# A nanobody against a Bacillota LysR family regulator

## The starting interface

The target is a LysR family transcriptional regulator from Bacillota, possibly a single domain of it, and the binder is a 119-residue nanobody.

Target sequence: MKAGYSLWIKSDDGTKVFGQGPYRLLVLVDKLGSLNKAASEMGMAYSKALNILKNAERELKIELLEREIGGVKGGGSKLTQEAKDLMEKYERFRNDAAEEIERIYEKYFA

Starting binder: QVKLQESGGGLVQPGGSLRLSCASSVPDFLLMTFGWYRQAPGKQRELVAGIGPRGRTNYADSVKGRFTISRDDAKNTVFLQMNSLTTEDTAVYYCNARDFFDPNGEGYWGQGTQVTVSS

Here is the predicted structure of the unmutated complex.
Amino acid sequence: MKAGYSLWIKSDDGTKVFGQGPYRLLVLVDKLGSLNKAASEMGMAYSKALNILKNAERELKIELLEREIGGVKGGGSKLTQEAKDLMEKYERFRNDAAEEIERIYEKYFA
Amino acid sequence: QVKLQESGGGLVQPGGSLRLSCASSVPDFLLMTFGWYRQAPGKQRELVAGIGPRGRTNYADSVKGRFTISRDDAKNTVFLQMNSLTTEDTAVYYCNARDFFDPNGEGYWGQGTQVTVSS
Repeated sequence: MKAGYSLWIKSDDGTKVFGQGPYRLLVLVDKLGSLNKAASEMGMAYSKALNILKNAERELKIELLEREIGGVKGGGSKLTQEAKDLMEKYERFRNDAAEEIERIYEKYFA
Repeated sequence: QVKLQESGGGLVQPGGSLRLSCASSVPDFLLMTFGWYRQAPGKQRELVAGIGPRGRTNYADSVKGRFTISRDDAKNTVFLQMNSLTTEDTAVYYCNARDFFDPNGEGYWGQGTQVTVSS
């Protein structure tokens, strides 16, 4: 038996801001160089992927993707340094939370 | 059905090198964390090296500086370059894939490839 949960960063009004979905989308943008390709890999419409990222940018007050780089065919999506920093913090947050939740679970249900 | 297939094992002299490959057909390869594990006879399976989807690596102390894990996302393949091998490196080497968001899941395991370091 193991603890199950999902972990999200929320704004003060309870709006989901960043979590597994937005994190996975950013990983794929970094690897594939294109939000459109990243969305396709997740089985998601481009407009939905864009809205997910724009909502996170608005709530966190940072840019996650660099403004257009290059022209047609040469243009694409690149992560900002702020996006990379956010992903690193989220990874550590998720890992630390997982360890503590499992320790607490074993305290009560082991 | 086999989702991970290791290759590149064999017999090698001390001080020699081998490169292991793990061909993968796991779903969501780009989002997976991969690891190489090894198990010598009568010993517990141990992590040798890991590589995340963003390319971050980690190594067991016993192999740092000698082994390098890498991934080729275009070929859906993970590698372990093993240099300066000693008889202590003799083991069956296994490839593993796990979802970062399911750390308690079984993940996927290969069937293993034998590495034997002997004179």

Numbering runs sequentially along each chain, without an antibody scheme. Every structure here, and every gain, loss or tie in binding, is a computational estimate.

The binder's three loops rest mainly on two helical stretches of the target. In CDR1, Leu30 and Leu31 cover the first, from target Arg24 to Leu32. In CDR2, Arg54 and Arg56 form salt bridges with target Glu88 and Glu91 on the second. In CDR3, Phe100 lies on the second stretch, while Phe101 spans both. Binder Asp99 and framework Asp73 pair with target Arg24 and Lys31, respectively.

Each step tests one mutation against the reference, the best design so far, which is initially the starting binder.

## CDR2 and CDR3 beside charged target residues

Step 1. The sequence with tryptophan in place of binder Arg54 is predicted to bind more loosely. Arginine lies against target Val27, Met87 and Glu91 and pairs with Glu88 and Glu91. The variant has no reliable pose, but the broad, rigid ring may be hard to fit here.

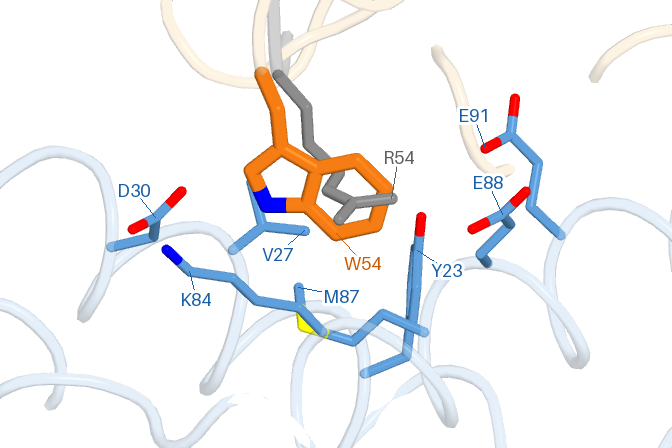
Tryptophan (orange) in place of binder Arg54 (gray), with target residues including Met87, Glu88 and Glu91 in blue. Here and below, any dashes link polar atoms that lie close in one sampled model; the text goes by what most predictions agree on, which may be fewer bonds.

Step 2. Glutamate in place of binder Asn104 yields a looser binder in the model. Asparagine touches target Lys2, so an acid might seem attractive, yet no dependable complex emerges. Repulsion from nearby target Glu102 is one possible reason.

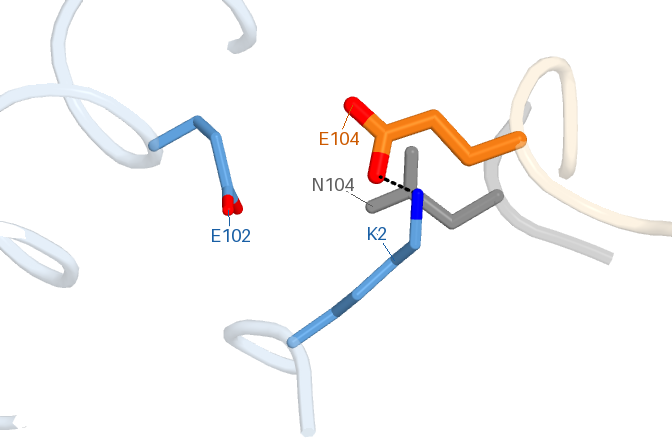
Glutamate in place of binder Asn104, with target Lys2 and Glu102.

## The CDR1 leucines

Step 3. With aspartate in place of binder Leu31, predicted binding is impaired. Leucine nestles among target Arg24, Val27 and Leu28, and the variant's placement is uncertain. Although aspartate could in principle pair with Arg24, it probably suits the two nonpolar neighbors poorly.

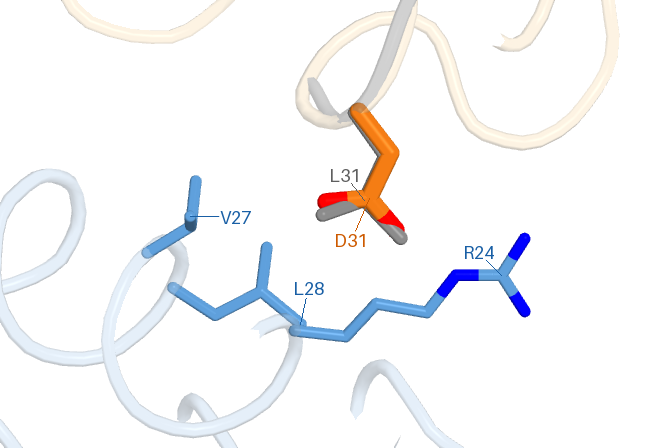
Aspartate in place of binder Leu31, overlaid on the earlier pose, with target Arg24, Val27 and Leu28.

Step 4. We try aspartate in place of binder Leu30, and modelled binding drops sharply. Leucine covers target Leu28, Lys31 and Leu32, whereas the variant cannot be positioned reliably. Burying a charge against two leucines means stripping away its water, which plausibly explains the loss.

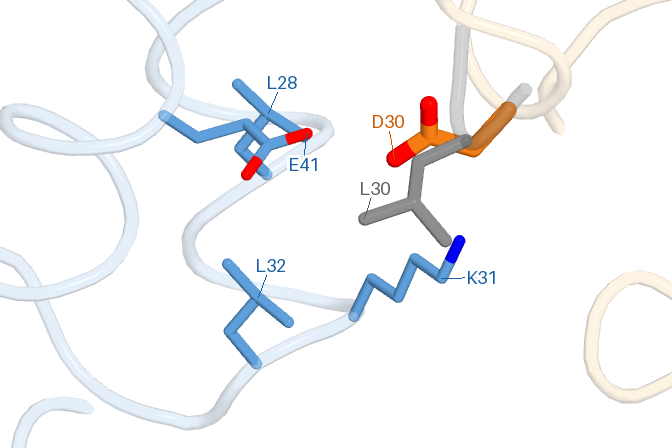
Aspartate in place of binder Leu30, with target Leu28, Lys31, Leu32 and Glu41.

## CDR3 near target Arg94

Step 5. The sequence with isoleucine in place of binder Phe100 is predicted to bind about as tightly as the reference. The ring rests on target Glu91, Arg94 and Asn95, while isoleucine meets Tyr23 instead. One nonpolar contact seems to substitute for another, and phenylalanine stays.

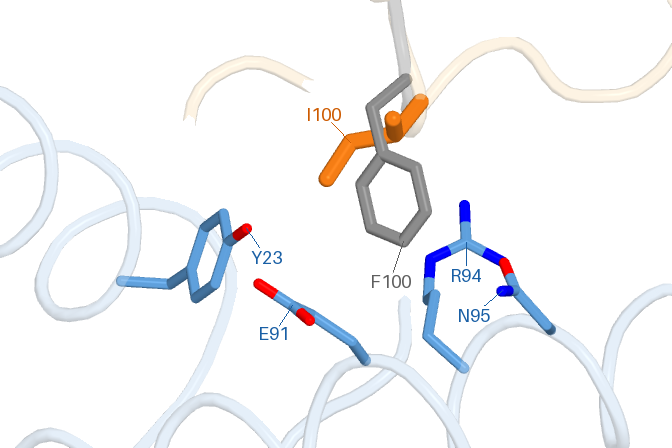
Isoleucine in place of binder Phe100, with target Tyr23, Glu91, Arg94 and Asn95.

Step 6. Glutamate in place of binder Pro103 yields a binder computed to be roughly equivalent to the reference. Proline only grazes target Arg94, whereas glutamate forms a salt bridge with it and a hydrogen bond with target Tyr5. Binder Phe100 also gains a backbone hydrogen bond to Arg94. However, binder Arg54 loses its bridge to target Glu88, and binder Asn104 leaves target Lys2. Gains and losses may cancel, and proline is retained.

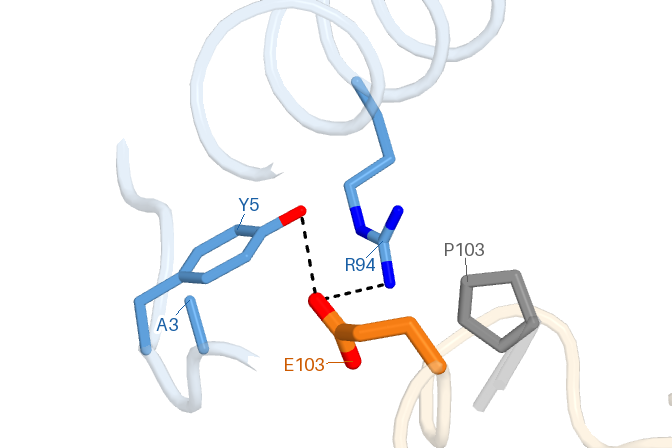
Glutamate in place of binder Pro103, with target Ala3, Tyr5 and Arg94.

## The helix around target Val27

Step 7. With valine in place of binder Leu31, predicted binding is weakened, and no clear pose is found. Valine is nonpolar but shorter, so it may not reach across target Arg24, Val27 and Leu28 as leucine does.

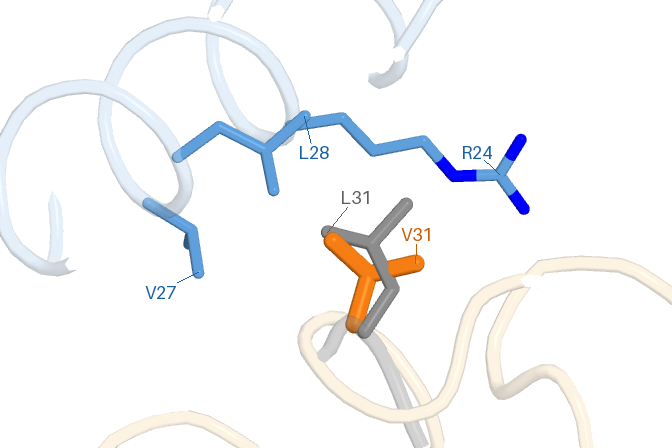
Valine in place of binder Leu31, with target Arg24, Val27 and Leu28.

Step 8. We try tyrosine in place of binder Pro53, and binding falls in the model. Proline's backbone accepts a hydrogen bond from target Lys31, while the variant's contacts remain unresolved. Tyrosine adds bulk and frees the backbone, either of which could unsettle the loop.

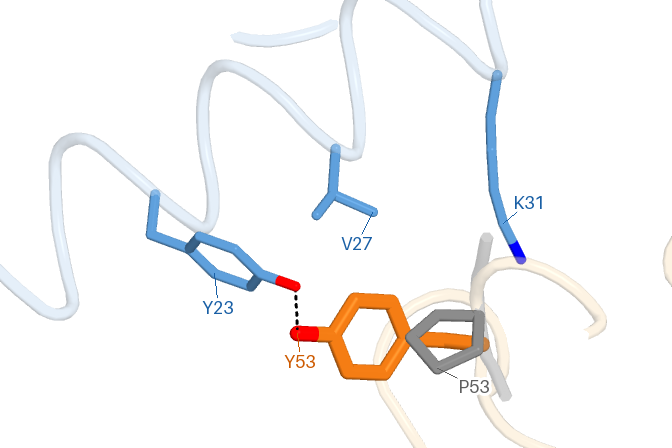
Tyrosine in place of binder Pro53, with target Tyr23, Val27 and Lys31.

Step 9. The sequence with alanine in place of binder Leu31 is expected to bind more loosely, again without a trustworthy pose. A methyl group can cover little of target Arg24, Val27 and Leu28. Together with aspartate and valine, this suggests that the position needs both nonpolar character and reach.

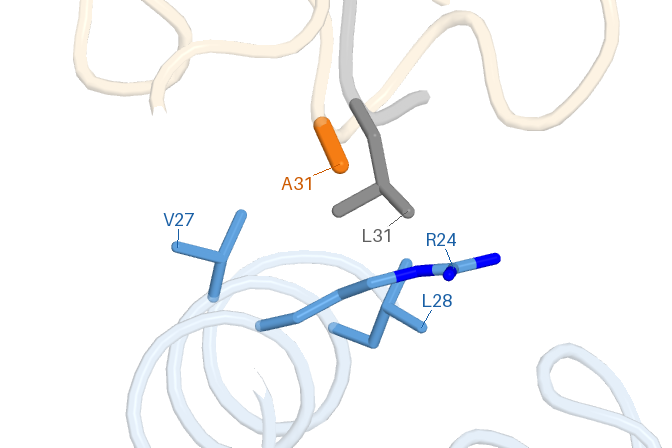
Alanine in place of binder Leu31, with target Arg24, Val27 and Leu28.

## Binder positions 103 and 104

Step 10. Lysine in place of binder Asn104 yields a tighter predicted binder, which becomes the reference. The side chain trades contact with target Lys2 for contact with Glu102. No salt bridge is seen, but a preference for positive charge would also fit the glutamate result in step 2. Elsewhere, binder Arg54 gains contact with target Tyr23, and binder Asp28 comes near the like charge of target Glu41.

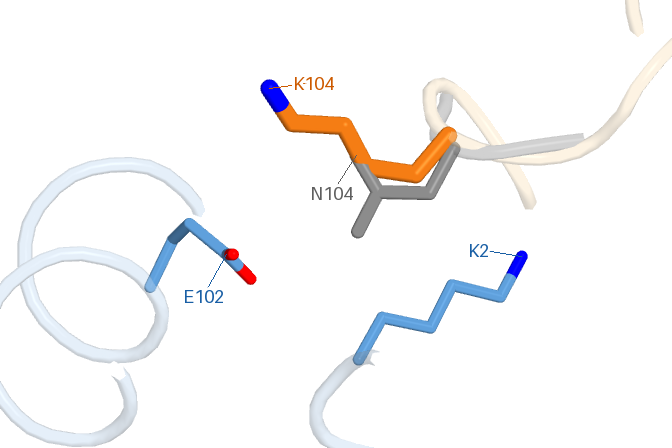
Lysine in place of binder Asn104, with target Lys2 and Glu102.

Step 11. With glutamine in place of binder Lys104, computed binding is impaired, so lysine stays. Glutamine leaves target Glu102 for Lys2 and Ala3, hydrogen bonding to the Ala3 backbone, while binder Phe101 loses its contact with target Arg24. The new hydrogen bond apparently does not make up for these losses.

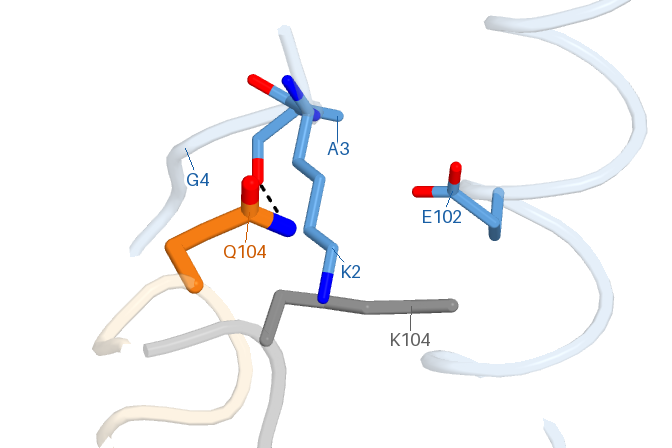
Glutamine in place of binder Lys104, with the old binder overlaid on the new pose and target Lys2, Ala3, Gly4 and Glu102 shown.

Step 12. We try leucine in place of binder Pro103, and modelled binding holds about steady. Both residues merely brush target Arg94, and binder Arg54 loses contact with target Tyr23 and Val27 at little apparent cost. Position 103 looks tolerant, and the reference is unchanged.

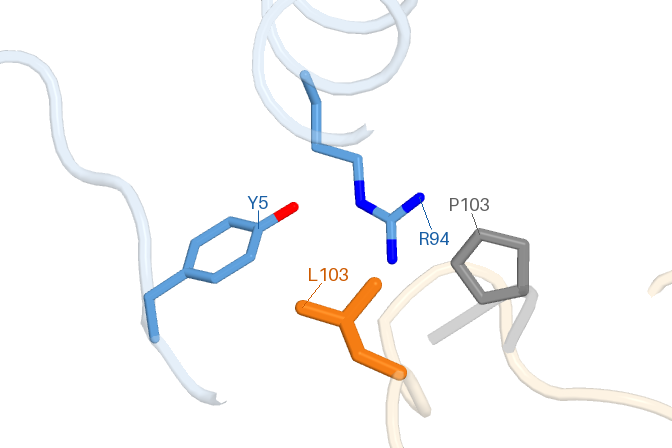
Leucine in place of binder Pro103, with the old binder overlaid on the new pose and target Tyr5 and Arg94 shown.

## Across the two helical stretches

Step 13. The sequence with valine in place of binder Leu31, now alongside Lys104, is predicted to bind more loosely. As in step 7, leucine's fit against target Arg24, Val27 and Leu28 gives way to an uncertain pose. The preference for the longer side chain holds in both backgrounds.

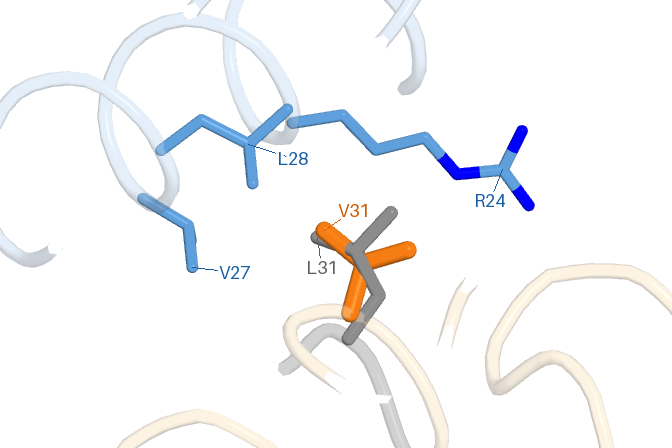
Valine in place of binder Leu31, with target Arg24, Val27 and Leu28.

Step 14. Isoleucine in place of binder Arg54 yields a tighter binder in the model and joins Lys104 in the reference. Arginine here touches target Tyr23, Val27 and Met87 and pairs with Glu91. Isoleucine lies against Met87, Glu88 and Glu91, and glutamates do offer nonpolar carbons below their charged tips. Meanwhile, binder Arg56 contacts target Glu88 and takes up the bridge to Glu91, and binder Pro53 settles on target Val27. Position 54 thus needs no charge, which suggests that tryptophan's problem is its size or shape.

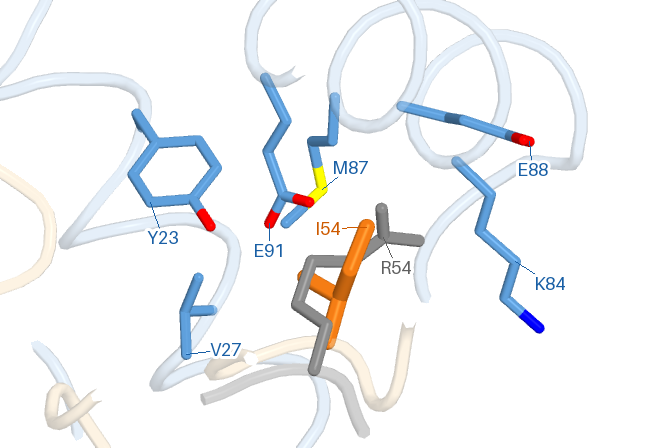
Isoleucine in place of binder Arg54, with target residues including Val27, Met87, Glu88 and Glu91.

Step 15. With tyrosine in place of binder Phe101, predicted binding is severely impaired, and no credible pose remains. Phenylalanine sits among target Gln20, Tyr23, Arg24, Tyr90 and Arg94, with a backbone hydrogen bond to Arg94. Tyrosine adds only a hydroxyl, so this pocket probably lacks either room or a partner for it.

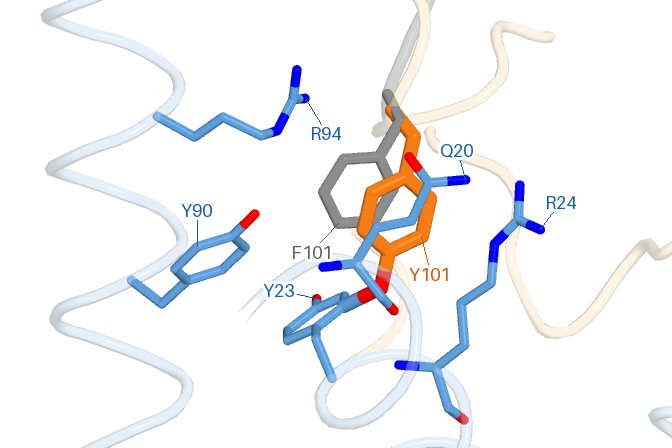
Tyrosine in place of binder Phe101, with target Gln20, Tyr23, Arg24, Tyr90 and Arg94.

Step 16. We try serine in place of binder Gly52, and modelled binding rises sharply, making this the reference. Glycine has no lasting contact with the target, whereas serine hydrogen bonds to target Glu91, and binder Arg56 now also rests against that glutamate. A small hydroxyl is a good donor for a carboxylate, and replacing glycine may also steady the loop.

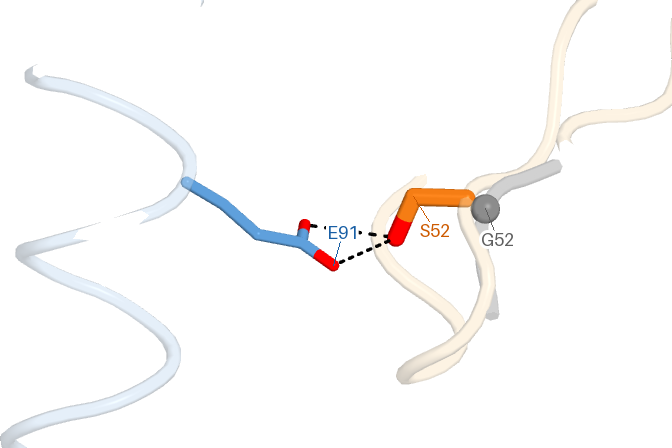
Serine in place of binder Gly52, with target Glu91.

Step 17. The sequence with leucine in place of binder Pro53 is predicted to bind more loosely, so proline stays. Leucine keeps the contact with target Val27 and the backbone bond to Lys31, and adds Tyr23. Binder Leu30 gains a backbone bond to target Lys31, and binder Arg56 a bridge to target Glu88, but binder Ile54 loses its contacts with target Tyr23 and Glu88. The contacts alone do not explain the decline. As with tyrosine, losing proline's compact, rigid ring may disturb the loop.

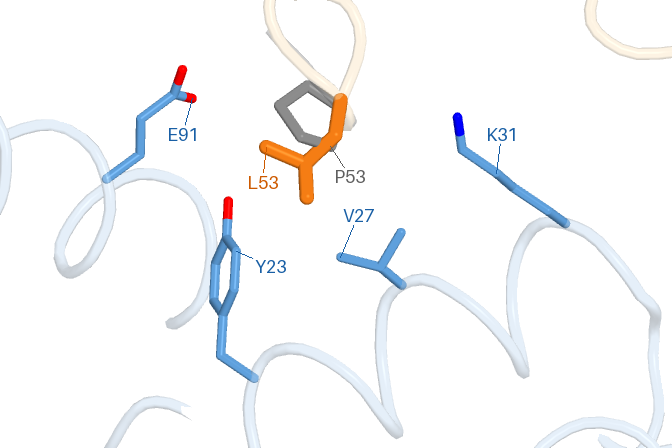
Leucine in place of binder Pro53, with target Tyr23, Val27, Lys31 and Glu91.

## The whole interface

The best design is the reference from step 16, carrying Ser52, Ile54 and Lys104. It is predicted to bind far better than the starting binder, and its interface is modelled with confidence.

Final binder: QVKLQESGGGLVQPGGSLRLSCASSVPDFLLMTFGWYRQAPGKQRELVAGISPIGRTNYADSVKGRFTISRDDAKNTVFLQMNSLTTEDTAVYYCNARDFFDPKGEGYWGQGTQVTVSS

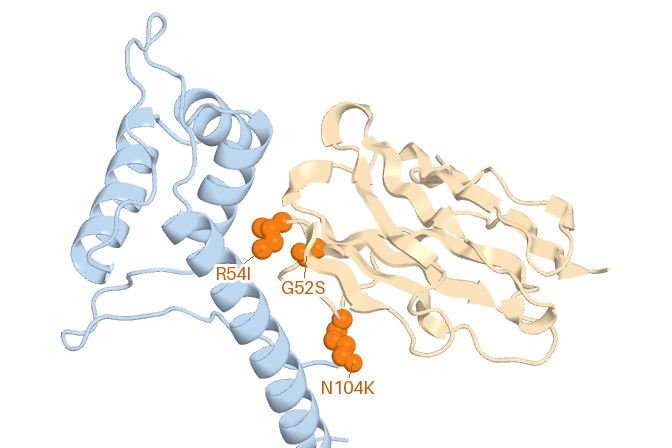
The final complex, with the target in pale blue, the binder in pale orange and the side chains that differ from the start as orange spheres.

The predictions favor a nonpolar core, with binder Leu30 and Leu31 over the patch around target Leu28 and binder Phe101 in the pocket bordered by target Tyr23 and Tyr90. They disfavor aspartate at either leucine, shorter side chains at 31 and an added hydroxyl at 101.

Around target Glu91, they favor a small hydrogen bond donor at binder position 52, proline at 53 and a compact nonpolar residue at 54, with Arg56, left unmutated, supplying the salt bridge. Larger residues at 53 and tryptophan at 54 fare worse in the models.

At the edge, near target Glu102, the predictions favor lysine at binder position 104 over the amides and the acid tested. Positions 100 and 103 tolerate the substitutions tried, but even a new salt bridge at 103 brings no clear predicted gain.